# Minibinder design review: a cupin type-2 domain-containing protein

The target is a cupin type-2 domain-containing protein from Actinomycetes.

Target sequence: MDAAVTRVVAAADIAPNARRGGDLRVLLSPRTVESTSGFLGVLRLAPGEFVSEHYHPYSEEFLYVVAGSLTVLLDGAPVEVAQGSAVFVPIGVRHRVQNDGSAPAEAVFQLAPLAPEPALGHVDTEPLPDPDAAQPKVSG

Starting binder sequence: MTEKERALAEFRRILEILKEGDSSAEGYAELQKMAVEHLMEAIDGGDKELQERFRQLAKRVRRAEQRAQRRERQ

This is the structural model for those sequences.
């Protein structure tokens, strides 16, 4: 029952990664559940908060809005993602996730496949808002 | 040869290897890294045509890798 016991991960047990902005937590990953295909997490943005622009060279991203709404800039072009909607981010597409509304926003996101190495998982394309914030490990 | 001409030559070379369809899963993983490196260079250079070409190529290489992995499990 060893690996099977660690299949449920609560967001409350994961430290947030705020380096790119917002409250971002990776719940299911190689670190937490030895996943091999990707990772899944949750994002919370207060009004006016954002996740700074970046892209994933190896991974597609799927993001579903659970509460509130988000403006997602895809290569600089804004799309609105309302509660109950999802957005797809192809590999190599720069994206910036913003809460331009007046209520807190919450989303679930998934990336797949994993990059070959953690260092290849993201490429930042704007200055990090909190470069010294603690960074929980996502994979190996 | 210009950077764009070199990138397009590499794009065609990888596409030819894909059309042959007989690489190992490890071989396709290496081609994936090459396609992604060109994608990252195209993003840095602002060349949206090359970005789209290498984005689609990387997707095709990954599908070929998955097929090779399934064959090798047997």

All structures and binding effects described here are model predictions, not experimental measurements.

## 1. V36->I + A58->M

Binder V36, on helix 2, rests against the target's loop residues P57 and Y58, while binder A58, on helix 3, only grazes target I91. In this variant, predicted recognition of the target is far poorer than in the starting design, which remains the parent sequence.

The candidate cannot be placed reliably on the target. Both mutations add bulk, so crowding is plausible, but their effects cannot be separated.

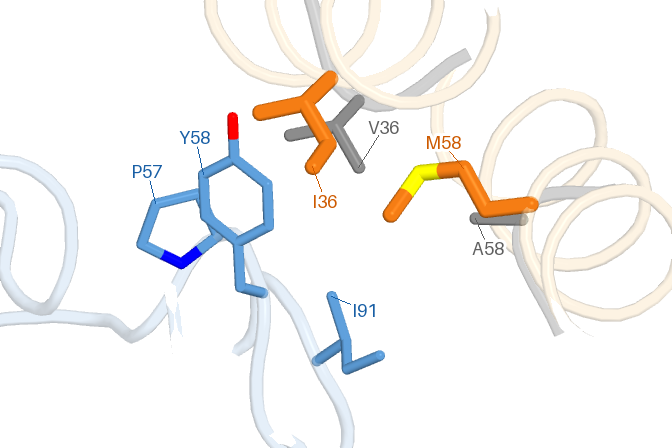
V36->I + A58->M near target P57, Y58 and I91, with old side chains in gray, new ones in orange and target residues in blue. Only one of the repeated predictions is pictured each time, with dashes for its possible hydrogen bonds; the text follows the consensus of the predictions, so the two can differ.

## 2. K33->T

Binder K33, on helix 2, lies against the ring of target Y58. As a result of K33->T, predicted affinity decreases, and the mutation is dropped.

T33 makes only marginal contact with Y58, and neighboring binder Q32 loses its contact with that ring too. The short threonine probably cannot replace the surface supplied by lysine's long aliphatic stem.

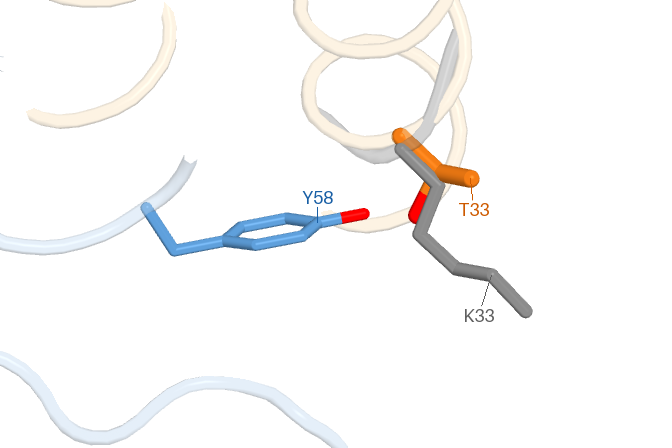
K33->T beside target Y58.

## 3. K33->Y + R62->T

Binder K33 contacts target Y58, and binder R62, on helix 3, leans on target P113. Scoring this pair suggests poorer binding to the target, so the parent sequence stands.

Y33 and T33's predecessor K33 are both long, yet the tyrosine hardly reaches Y58, which hints that shape matters as well as size. T62 barely meets P113, and binder R55 loses its hydrogen bond to the backbone of target G92. Either mutation could be responsible.

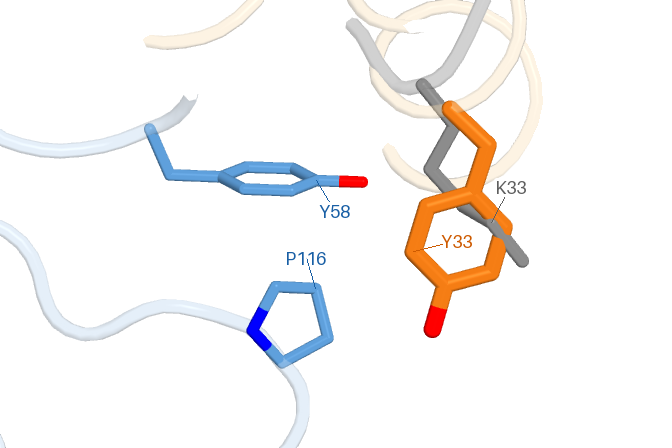
K33->Y with target Y58 and P116.

## 4. V36->I + L39->K + M40->F

On binder helix 2, V36 contacts target P57 and Y58, L39 contacts target I91, and M40 contacts target P57. In the triple variant, modelled recognition of the target is poorer than in the parent sequence, and none of the mutations is kept.

The binder adopts a different pose. Its I36 now meets target Y55, K39 hydrogen-bonds to the target's G92 backbone, and F40 lies against target Y55 and R94. Extra bulk and a new charge on this nonpolar face may displace the helix into a less favorable position.

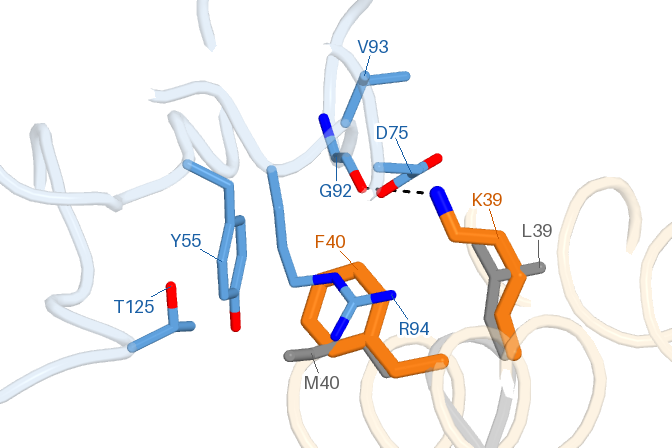
M40->F and L39->K near target Y55, G92 and R94, with the old binder laid onto the new pose.

## 5. K33->T + Q51->R + R62->H

Binder K33 and R62 contact target Y58 and P113, respectively, while Q51, on helix 3, has no steady partner. As a result of these mutations, predicted affinity increases, and the candidate becomes the parent sequence.

Binder R51 forms a salt bridge with target D75, and binder K59 gains one with E60 on a target strand. H62 keeps the P113 contact, whereas T33 only brushes Y58. Binder K48 no longer sits near the like-charged target R94, though L39 loses its contact with target I91 and R55 its hydrogen bond to target G92.

Better charge pairing is a likely explanation. Since K33->T is unfavorable alone, the gain presumably involves Q51->R, R62->H or both.

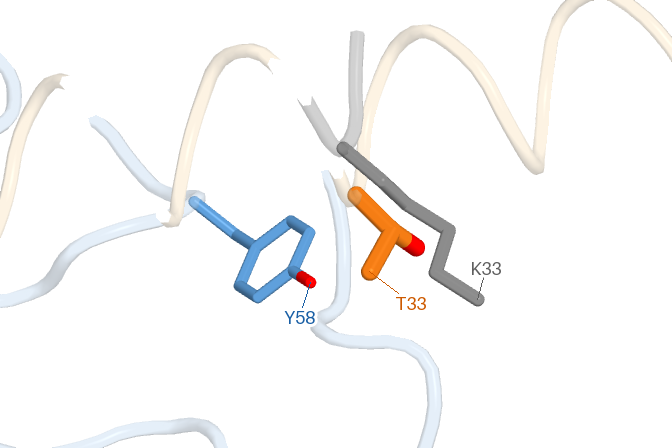
K33->T next to target Y58.

## 6. Q32->Y + K59->L

Binder Q32, on helix 2, sits against target Y58, and binder K59, on helix 3, pairs with target E60. Scoring the two mutations suggests much poorer binding to the target, and both are discarded.

Y32 still contacts Y58, while L59 settles against target I91 and cannot form the salt bridge. Losing that charge pair may outweigh the new nonpolar contact, although the tyrosine could also contribute.

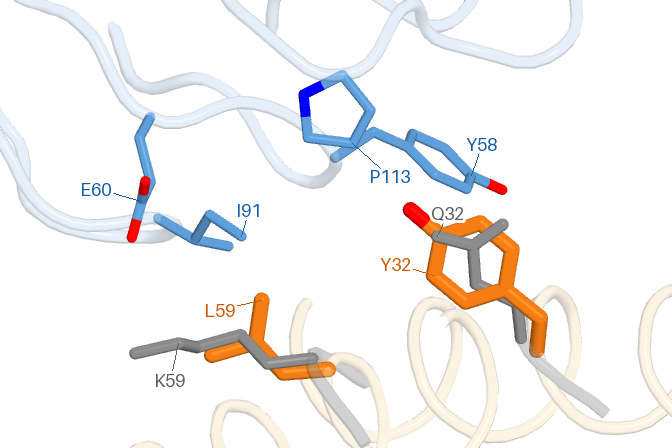
K59->L and Q32->Y with target Y58, E60, I91 and P113.

## 7. L39->F + R51->V + R55->N

Binder L39 lightly touches target P57, I91 and G92, and binder R51 pairs with target D75. Binder R55, on helix 3, lies along target P90 and I91 and hydrogen-bonds to the I91 backbone. In this variant, predicted recognition of the target is far poorer than in the parent sequence, which is retained.

No dependable pose emerges. Valine cannot make the salt bridge, asparagine lacks arginine's reach, and phenylalanine needs more room than leucine, so there are several possible causes.

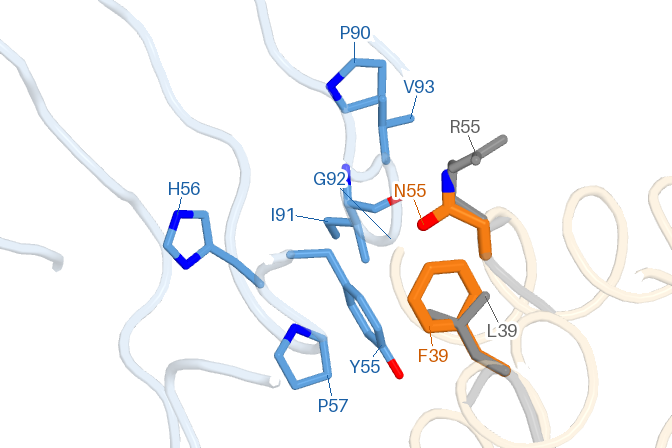
R55->N and L39->F near target P57, P90, I91 and G92, with the variant laid onto the earlier design's pose.

## 8. Q32->N + R51->N + K59->L

Binder Q32 contacts target Y58, while binder R51 and K59 form salt bridges with target D75 and E60. As a result of the three mutations, computed affinity decreases sharply, and the parent sequence is unchanged.

The model finds no convincing placement for the binder. Removing the positive partners of both acidic residues is a likely cause, though the shorter side chain at position 32 may add to the loss.

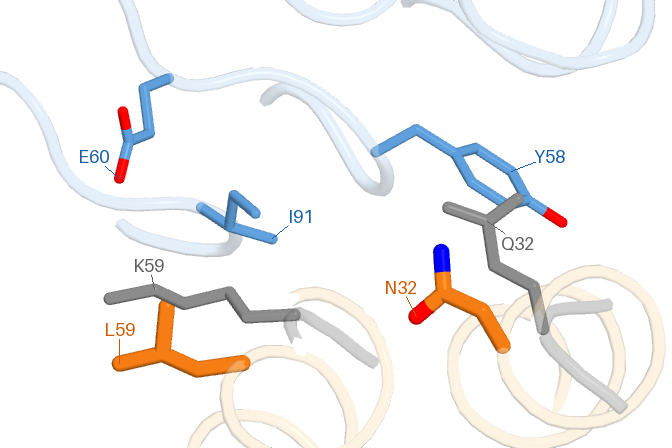
K59->L and Q32->N with target Y58, E60 and I91.

## 9. Q32->W

Binder Q32 has target Y58 as its partner. Scoring Q32->W suggests better binding to the target, and the mutation enters the parent sequence.

W32 keeps the Y58 contact and extends to P113 and P116 on another target loop. Aromatic faces pack well against proline rings, and the broad indole appears able to bridge the loops. The tyrosine in candidate 6 does not show this reach, although it is accompanied by another mutation.

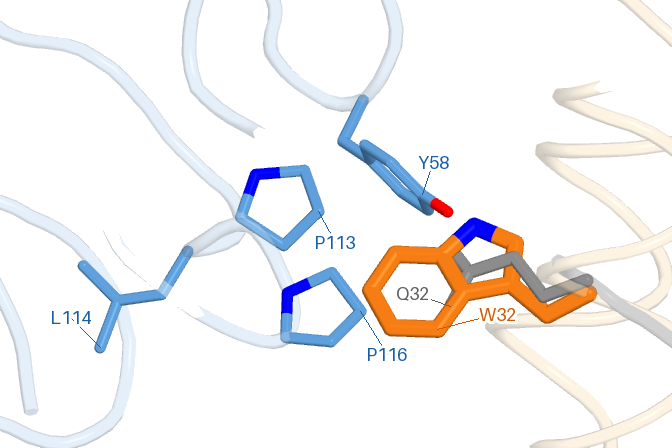
Q32->W among target Y58, P113, L114 and P116.

## 10. M34->L + I43->V

Both positions are on binder helix 2, where M34 has no lasting contact with the target and I43 rests on target Y55 and G92. In the double variant, predicted recognition of the target is improved over the parent sequence, and both mutations are carried forward.

L34 still has no steady target contact, V43 keeps the same partners, and binder R51 gains a hydrogen bond to the G92 backbone. The smaller valine might let that loop approach more closely, or leucine might alter packing within the binder. Neither mutation is tested alone.

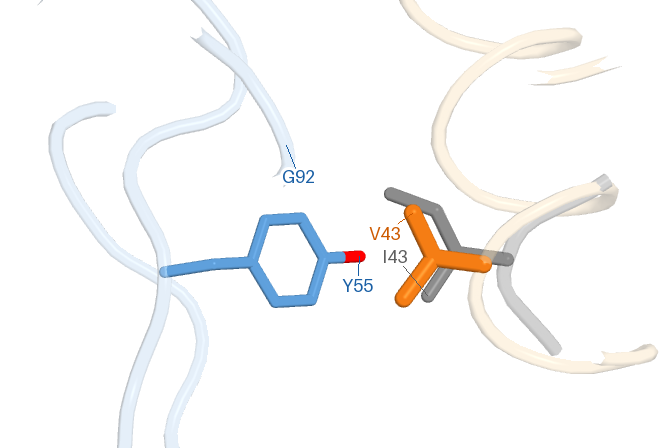
I43->V beside target Y55 and G92.

## 11. T33->I + R55->H

Binder T33 skims target Y58 and P116, while binder R55 runs along target P90 and I91 and hydrogen-bonds to the I91 backbone. As a result of this pair, predicted affinity falls steeply, and the candidate is set aside.

Its position on the target is uncertain. Histidine is probably too short to reproduce arginine's packing and hydrogen bond together. That reading also fits candidate 7, but neither candidate isolates position 55.

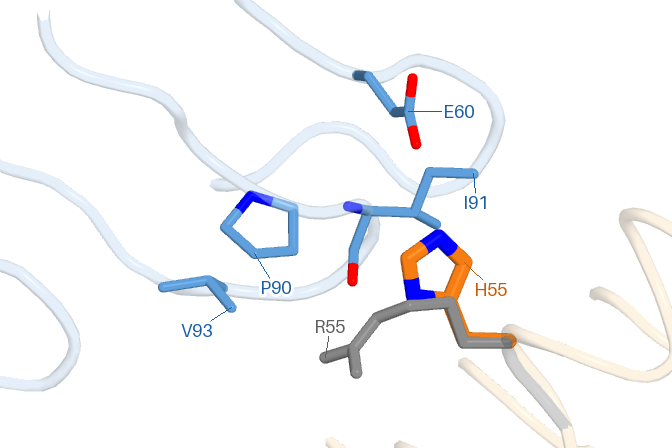
R55->H near target P90 and I91, with the variant laid onto the earlier design's pose.

## 12. L39->F + M40->W + K59->F

Binder L39 contacts target I91, and M40 contacts target Y55 and P57. Binder K59 both pairs with target E60 and lies against I91. Scoring these mutations suggests far poorer binding to the target, so the parent sequence stays.

The complex is not predicted with confidence. The rigid rings may overfill space that suits flexible aliphatic chains, and F59 also gives up the charge that complements E60.

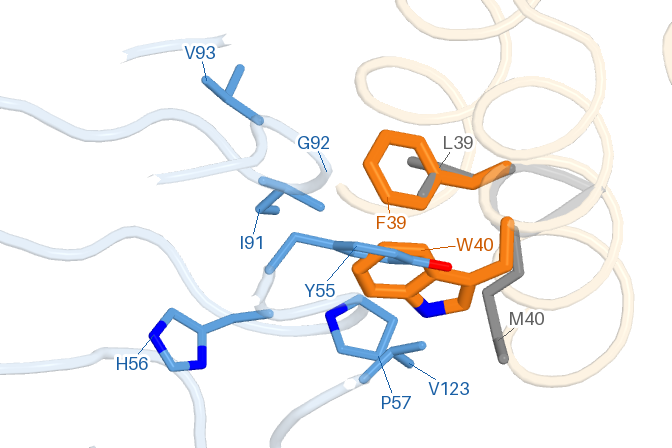
M40->W and L39->F near target Y55, P57 and I91, with the variant laid onto the earlier design's pose.

## 13. V36->G

Binder V36 sits against target P57 and Y58. In the V36->G variant, modelled recognition of the target is improved over the parent sequence, which this candidate replaces.

G36 itself scarcely touches those residues, but its neighbors gain contacts. The backbone of binder T33 hydrogen-bonds to target Y58, binder L39 meets target P57, and binder M40 reaches target V123. Glycine usually destabilizes a helix, but here removing the side chain seems to let helix 2 settle closer to the target. The poorer predictions for both candidates carrying the larger I36 are consistent with this.

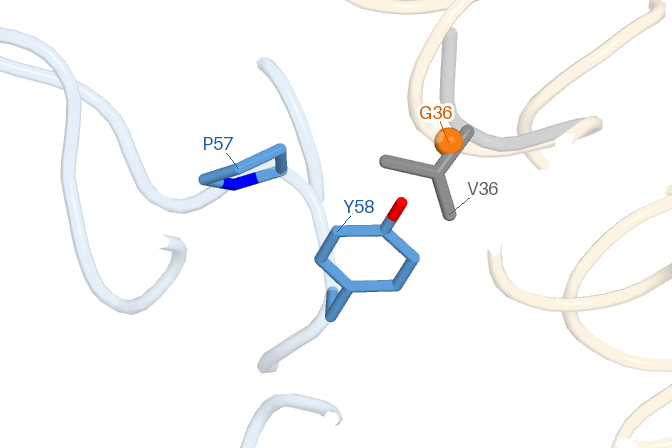
V36->G facing target P57 and Y58.

## 14. W32->I

Binder W32 spans target Y58, P113, A115 and P116. As a result of W32->I, predicted affinity drops greatly, and tryptophan is retained.

The variant has no well-defined bound position. Isoleucine is also hydrophobic, so this site probably depends on the breadth and flatness of the indole as well as its nonpolar character.

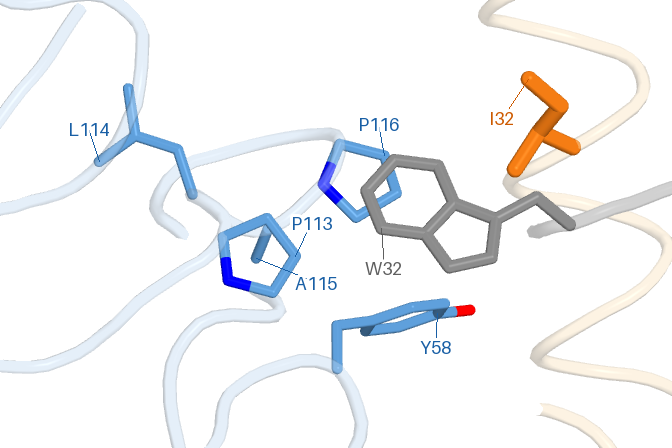
W32->I near target Y58, P113, A115 and P116, with the variant laid onto the earlier design's pose.

## 15. L39->F

Binder L39 rests against target P57. Scoring L39->F suggests much poorer binding to the target, and leucine stays.

F39 keeps P57 and adds target G92, but binder M40 loses its contact with target Y55. Binder R51 loses both its salt bridge to target D75 and its packing against G92. The ring appears to wedge into the interface at its neighbors' expense, which may also contribute to the outcomes of candidates 7 and 12.

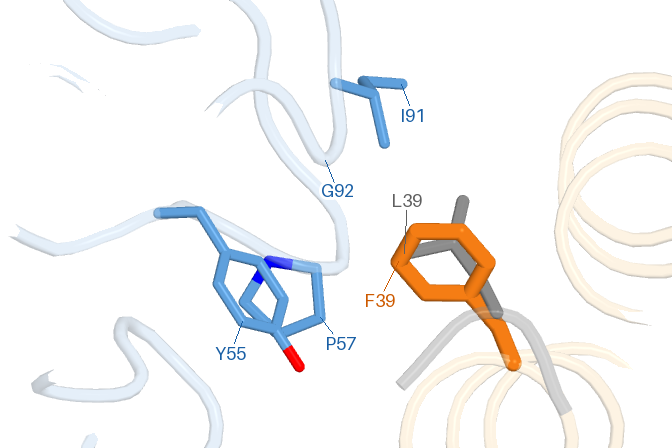
L39->F among target Y55, P57, I91 and G92.

## 16. Q56->D

Binder Q56, on helix 3, has no consistent contact with the target. In the Q56->D variant, predicted recognition of the target is about equal to that of the parent sequence, which is kept.

D56 also lacks a steady partner, so its charge is probably too far from the target to matter much.

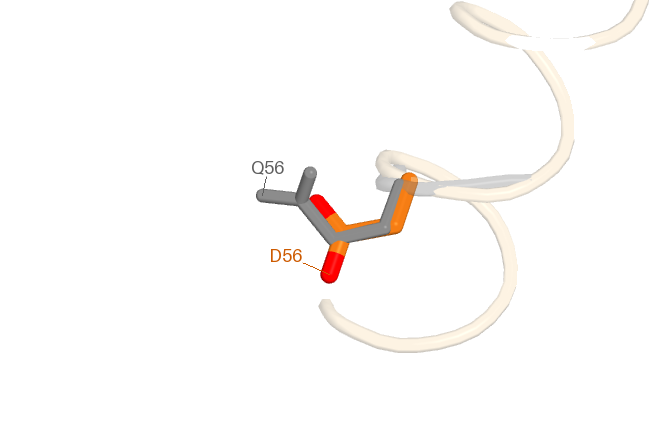
Q56->D, with no target residue close enough to be drawn.

## The final design

Candidate 13 is the best overall, with a confidently modelled interface and far better predicted binding than the starting design. It carries Q32->W + K33->T + M34->L + V36->G + I43->V + Q51->R + R62->H.

Final binder sequence: MTEKERALAEFRRILEILKEGDSSAEGYAELWTLAGEHLMEAVDGGDKELRERFRQLAKRVHRAEQRAQRRERQ

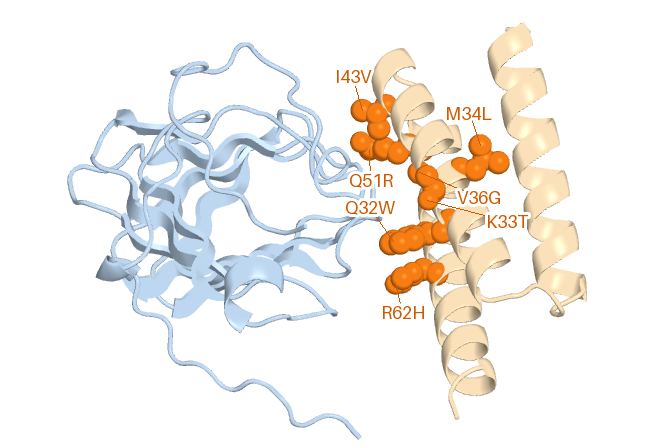
The final complex, with the target in pale blue, the binder in pale orange and side chains that differ from the start as orange spheres.

## What the predictions favor

On binder helix 2, the predictions favor tryptophan at 32 to span target Y58, P113, A115 and P116, and glycine at 36 to leave room for target P57 and Y58. That close approach appears to let the backbone at binder position 33 hydrogen-bond to Y58. Aliphatic side chains suit the rest of this face: binder L39 on target P57, M40 on target Y55, P57 and V123, and V43 on target Y55.

On helix 3, they favor long, positively charged side chains. Binder R51 pairs with target D75 and hydrogen-bonds to the target's G92 backbone, while R55 covers target P90 and I91 and hydrogen-bonds to the I91 backbone. Binder K59 lies against I91, although its earlier salt bridge to target E60 is not among the final contacts. Binder H62 maintains contact with target P113.

The clearest mutations to avoid are isoleucine at binder position 32 and phenylalanine at 39. Extra bulk at 36 or 40 and replacement of R51, R55 or K59 also accompany poorer predicted binding, though that evidence comes only from combined mutations.